Researcher: Which surface does the binder cover? The target is a CHRD domain-containing protein from an Alphaproteobacteria bacterium, and the binder is a 67-residue minibinder.

Target: MRQTALALGILACGLASGCMPMQMGSVNLGGTLNGASEVPPTRSVGTGSASAVLTSQIRTLTYTVQYSGLTGPATAAHFHCPADPGANAGVAVPINGNLASPIQGSATLGDSQIQDFLNNKCYVNIHTQAYPGGEIRGQMMRMQ

Starting binder: DEELFQELLELMKEFYKRNLGEAYGGEPPPKNEEELDERFKAAIKLLTEDEIKEDIEWYQNWFKKNQ

Co-folded model of the target and the binder:
């Protein structure tokens, strides 16, 4: 039973009870973006970090991507699945809206996309004019 | 140099054909080969000659591995 913040609710929730509100189906994902992770690799000195929460019960990915040091303004950003590091995949989740750091957003996922994220088969990348195929990239890995 | 520039350009275009649909050509996707060509030329113009040589080697090795 994990629909909690559960039976251990309000006032006991700050105590040593193992009953913290727990979101069933929620998984935390994180990744570090750099040019060496792109395919082909880039010489970018840019770096970034991404975090996401996948809430499978409502099929929602909520994400934040921070970056700095790109060669120019971001022209696109995406999650790509399925791929291991070193391989390319098509766009699974476009990142719409304002691409200035920090990028914040959410998306509703299909079943295959959920499984790809849960299997660490997704990466996020950021495109620029100098690097139309992507300037920096990071694999989205489940966090313990 | 112009020969190195053209060699890298052709390798990038061939890589794009092998990776079509992975957004390698940028966003929005290039409408046609002319637009793709223009984007890749613009990217290569930002490189030094040594960087062009390094990239050629990377693509050549990639194509060997991914036949």
């Amino acid at each position: 039973m994990r629909q909690t913040a559960l039976a251990l609710g309000i006032l006991a929730c700050g105590l040593a009870s193992g009953c913290m509100p727990m979101q069933m189906g929620s998984v935390n994902l994180g990744g570090t973006l750099n040019g060496a992770s792109e395919v082909p690799p880039t010489r970018s000195v840019g770096t970034g970090s991404a975090s996401a929460v996948l809430t499978s019960q409502i099929r929602t990915l909520t994400y934040t991507v921070q970056y700095s040091g790109l060669t120019g303004p971001a022209t696109a950003a995406h999650f790509h699945c399925p791929a291991d590091p070193g391989a390319n995949a098509g766009v699974a989740v476009p990142i719409n809206g304002n691409l200035a750091s920090p990028i914040q957003g959410s998306a509703t996922l299909g079943d295959s996309q959920i499984q790809d994220f849960l299997n660490n088969k997704c990466y996020v990348n950021i495109h620029t004019q100098a690097y139309p195929g992507g300037e920096i990239r990071g694999q989205m890995m489940r966090m313990q | 140099d112009e020969e190195l520039f053209q060699e890298l350009l052709e390798l990038m275009k061939e890589f794009y054909k092998r990776n079509l649909g992975e957004a390698y050509g940028g966003e929005p996707p290039p409408k046609n080969e002319e637009e793709l060509d223009e984007r890749f030329k613009a990217a290569i113009k930002l490189l030094t000659e040594d960087e062009i040589k390094e990239d050629i080697e990377w693509y050549q090795n990639w194509f060997k591995k991914n036949q």

Modeller: Mostly loops: the target's V39 to R43, N88 to V91 and Q129 to G133, beside strands carrying A76, H78, H80 and H127. All structures and binding effects here are computed, not measured. Each round is compared with the parent, the best design so far.

Researcher: The binder's loop residue A23 grazes target H80, V91, H127, P132 and G133, while W58, in helix 3, rests on target V39, P40 and P41. I can only afford improvements. Does A23L+W58F qualify?

Modeller: It doesn't; predicted binding drops sharply. No reliable bound structure emerges, and neither mutation can be singled out.

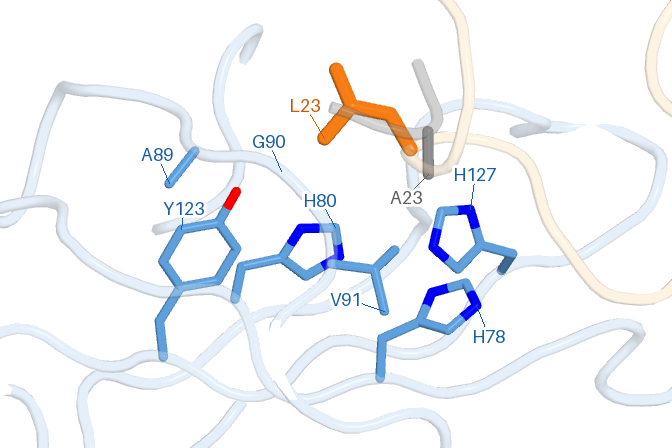
A23L near target H78, H80 and V91, with the old side chain gray, the new orange and target residues blue. In every panel, a dashed line is a polar contact in that particular model; the text goes by what most predictions agree on, which may be fewer bonds.

Researcher: N19, in helix 1, brushes target N88, and W58 covers the same proline-rich loop. Would N19E+W58I be an upgrade?

Modeller: Yes, a predicted upgrade, and the new parent. E19 still only brushes N88, and I58 keeps just P41. Binder A43, L46 and E54 gain contact with target A130, Q129 and R43 respectively, while G26 and E51 lose backbone hydrogen bonds. The binder may settle differently, but the credit can't be divided.

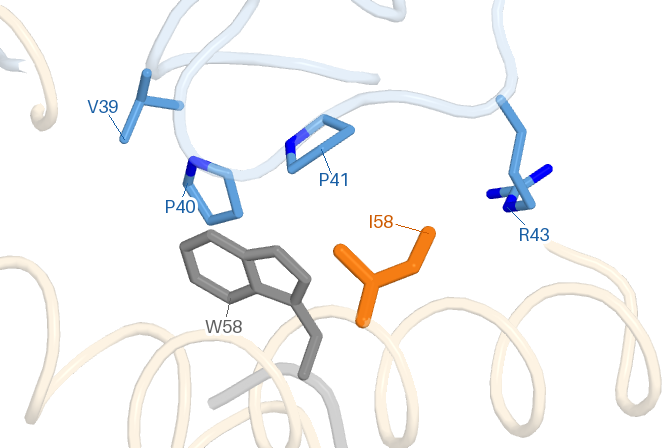
W58I beside target V39, P40, P41 and R43.

Researcher: A23 lies loosely near the target's histidines and V91. With A23Q, would the binder hold more firmly?

Modeller: No, about as firmly, by prediction, so alanine stays. Glutamine reaches target A89 and G90, apparently to little benefit.

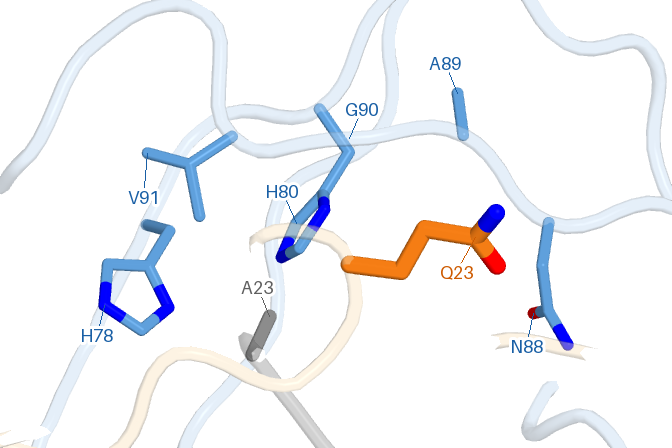
A23Q near target A89 and G90.

Researcher: E51, in helix 3, lies against target R43 and forms a salt bridge with it. Does E51D make the cut?

Modeller: It doesn't; predicted binding falls steeply, with no dependable placement of the binder. The shorter side chain may position its charge awkwardly, but there are no contacts to check.

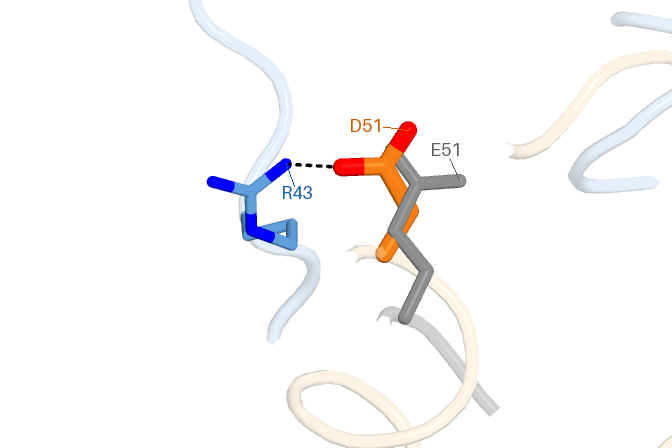
E51D beside target R43.

Researcher: I58 sits on target P41. Suppose we swap in I58L. An upgrade?

Modeller: No, a predicted downgrade. Leucine touches both P41 and T42, so contacts don't explain it. Isoleucine's branching near the backbone may fit better.

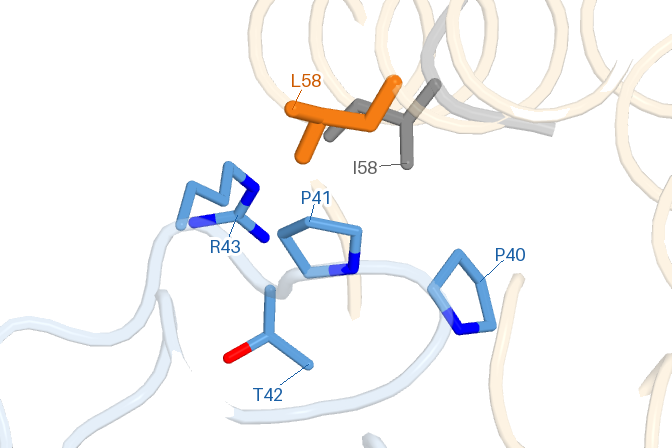
I58L beside target P41 and T42.

Researcher: L47, in the loop after helix 2, hardly reaches target R43. Would L47R tighten the hold?

Modeller: Yes, the predicted hold is firmer, and R47 joins the parent. It hydrogen-bonds to the backbone of target A130, which plausibly outweighs sitting near R43's positive charge.

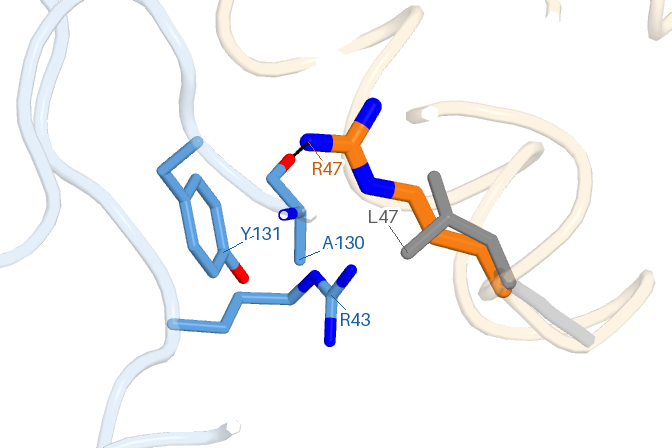
L47R near target R43, A130 and Y131.

Researcher: In this parent, I58 leans on target R43. Does I58R qualify as an improvement?

Modeller: It doesn't; computed binding is far weaker. Arginine presses against R43, and binder E19 loses a hydrogen bond it has gained with target N88. Repulsion probably hurts here because no new hydrogen bond compensates.

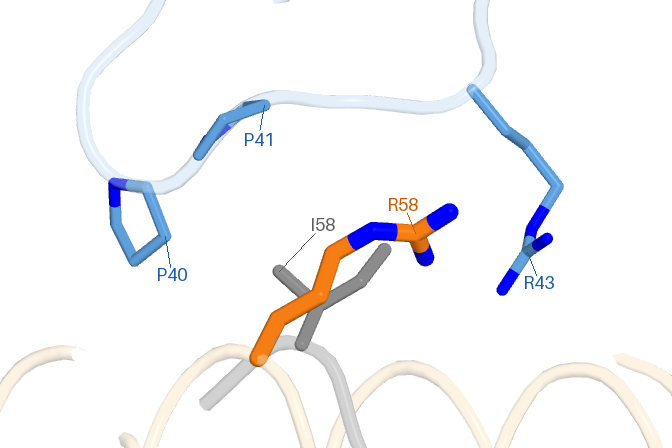
I58R beside target P40, P41 and R43.

Researcher: The binder's A43, in helix 2, nestles against target A130 and P132, and I58 meets target R43. Is A43G+I58M an upgrade?

Modeller: No, a large predicted downgrade. G43 trades its packing for a backbone hydrogen bond with target Q129, M58 shifts to P40, and contacts rearrange elsewhere. Glycine may loosen the helix, though either mutation could be responsible.

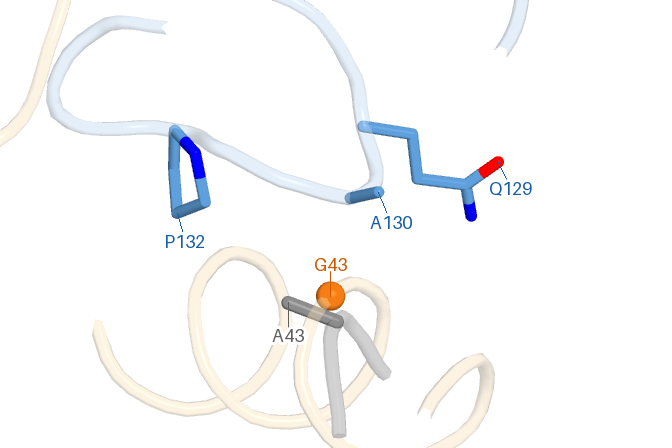
A43G near target Q129, A130 and P132.

Researcher: Would A43Y, at that same spot against target A130 and P132, hold more firmly?

Modeller: No, much less firmly, the model predicts. Tyrosine adds contact with target Y131, but I58 comes off target R43. The ring probably props the surfaces apart.

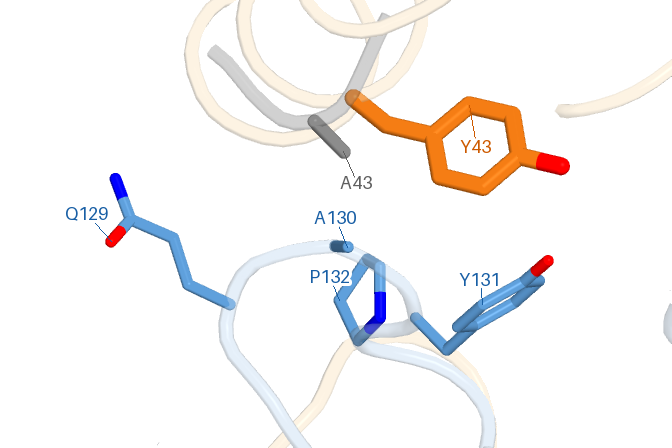
A43Y against target A130, Y131 and P132.

Researcher: The binder's loop residue E27 touches target A76 and H78, hydrogen-bonding to the histidine. Is E27Q worth keeping?

Modeller: It isn't; predicted binding goes down. Glutamine makes the same contacts, so the negative charge may matter, perhaps by strengthening that hydrogen bond.

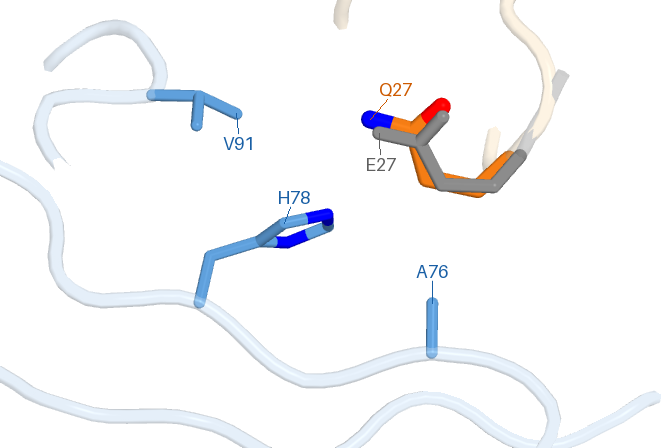
E27Q beside target A76 and H78.

Researcher: L46, in helix 2, covers target Q129 and A130. Would L46V be a step up?

Modeller: No, a predicted step down. Valine keeps A130 but seems too short to reach Q129.

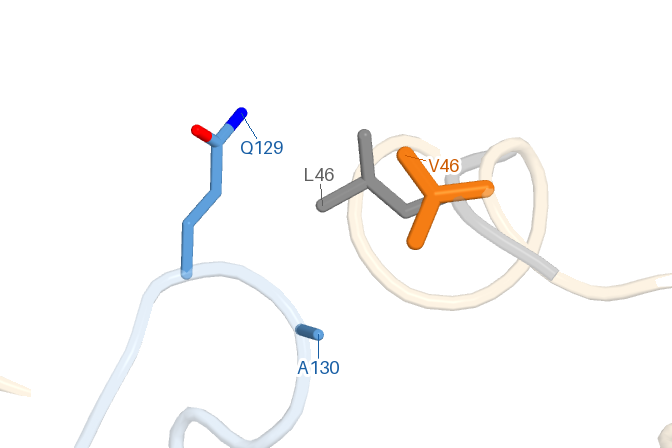
L46V near target Q129 and A130.

Researcher: E51 still pairs with target R43. Would E51K give a firmer grip?

Modeller: No, the expected grip is about the same, so the parent stands. Lysine hydrogen-bonds to R43's backbone. Binder D55 also loses its salt bridge to R43, while R47 moves away from that charge and onto target Y131. The E51 salt bridge looks replaceable.

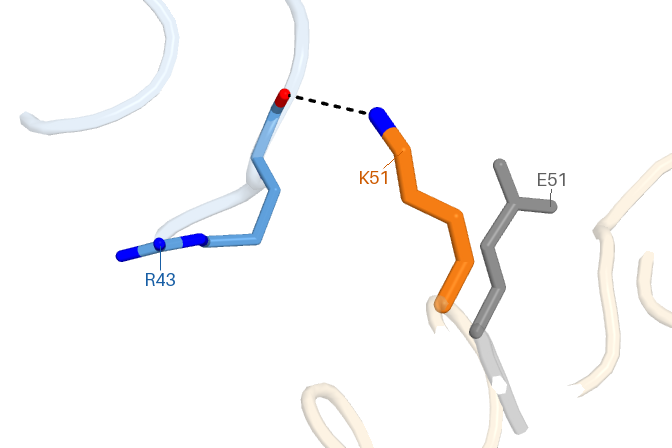
E51K beside target R43.

Researcher: E51G removes that salt-bridging side chain altogether. Does it qualify?

Modeller: It qualifies; predicted binding rises, and G51 is carried forward. Its backbone hydrogen-bonds to target R43, and I58 regains P41, though E27 loses some contact with H78. Glycine may let R43 approach the main chain, while E54 and D55 supply negative charge.

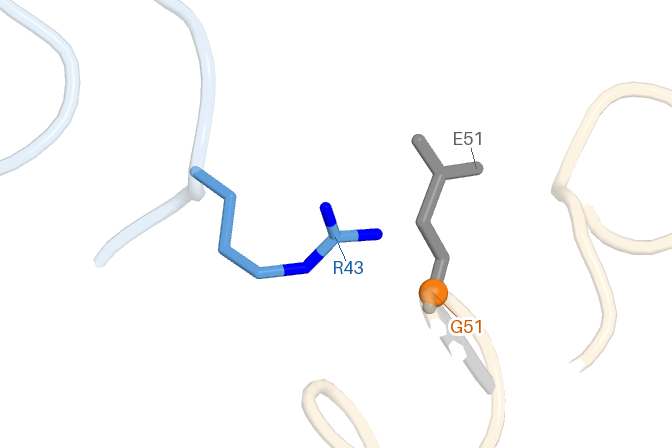
E51G beside target R43.

Researcher: The binder's R39, in helix 2, lies on target P132. Suppose it becomes isoleucine. Is R39I an upgrade?

Modeller: Yes, a predicted upgrade, giving a new parent. Isoleucine keeps P132, while binder L20 and A23 gain target N88 and A89 respectively. A compact nonpolar side chain probably suits the proline ring better than a flexible, charged one.

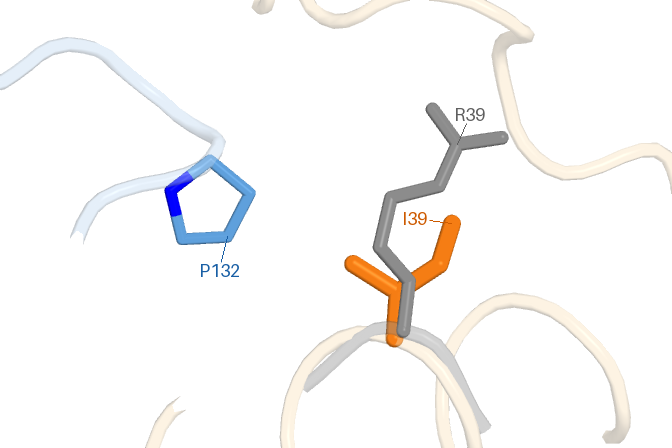
R39I against target P132.

Researcher: Binder A43 remains against target A130 and P132. Would A43I hold more firmly?

Modeller: No, far less firmly by prediction, with no trustworthy bound arrangement. Together with tyrosine's result, that suggests little spare room.

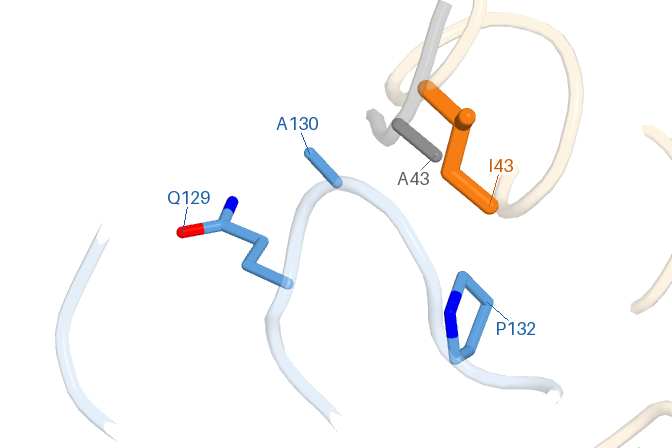
A43I near target Q129, A130 and P132.

Researcher: A23 now contacts target N88 and A89, and L46 spans target Q129 and A130. Does A23S+L46E earn a place?

Modeller: It doesn't; computed binding declines. S23 shifts to target G90, and E46 keeps A130 and hydrogen-bonds to Q129. Binder L20, E27 and W62 lose target N88, A76 and P40 respectively. Lost packing may outweigh the new bond, but the mutations can't be separated.

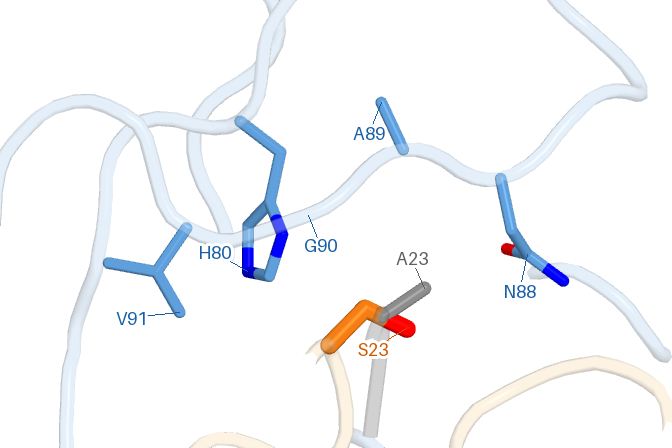
A23S near target N88, A89 and G90.

Researcher: F40, in helix 2, also rests on target P132. Would F40M be an upgrade?

Modeller: No, more of a wash in the prediction, so F40 stays. Methionine covers the same proline, suggesting an aromatic ring is optional.

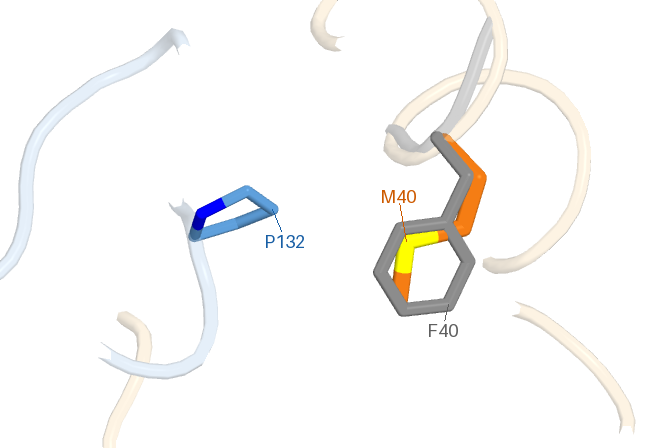
F40M against target P132.

Researcher: In helix 1, F15 lies on target V39 and P40, and L20 on target N88. Would F15W+L20F strengthen the hold?

Modeller: No, the predicted hold weakens. W15 adds target G133 and a hydrogen bond to V39's backbone, and F20 keeps N88. However, binder A23 loses N88 and A89, and Y24 loses G133. One or both larger rings may displace the binder's loop.

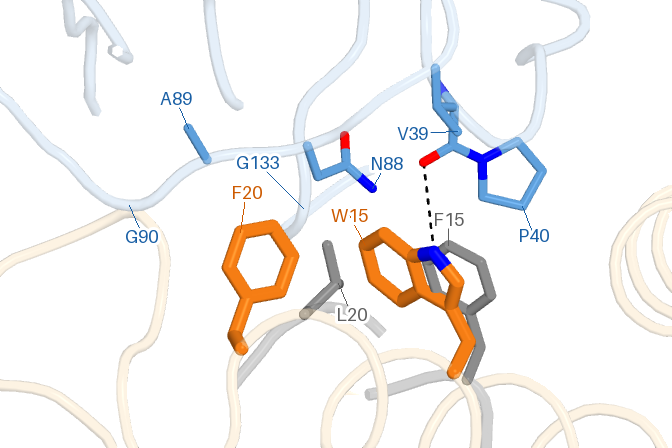
F15W+L20F near target V39, P40, N88 and G133.

Researcher: Which design comes out best?

Modeller: The one carrying N19E+R39I+L47R+E51G+W58I. It has a confidently modelled interface and is predicted to bind far better than the start.

Final binder: DEELFQELLELMKEFYKRELGEAYGGEPPPKNEEELDEIFKAAIKLRTEDGIKEDIEIYQNWFKKNQ

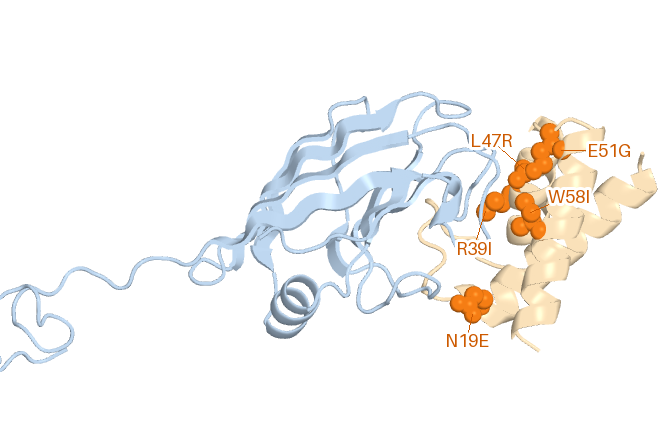
The final complex, with the target pale blue, the binder pale orange and changed side chains as orange spheres.

Researcher: What does this target want from a binder?

Modeller: The predictions favor closely fitted, largely nonpolar cover for its prolines. Binder F15, I58, Y59 and W62 cover target V39 to P41, with isoleucine preferred over leucine or arginine at 58. Y24, I39 and F40 surround target P132, and methionine also serves at 40. Against the target's Q129 to P132 loop, the binder does best with a small alanine at 43 and leucine's reach at 46.

Among polar contacts, they favor R47 bonding to target A130's backbone and an acidic E27 at target H78, and the final model has E19 bonding to target N88. Target R43 takes salt bridges from E54 and D55 and a backbone hydrogen bond from G51.

They argue against bulk at binder position 43, aspartate at 51, arginine at 58, and enlarging 15 and 20 together. An added contact can cost others, so judge each mutation across the whole interface.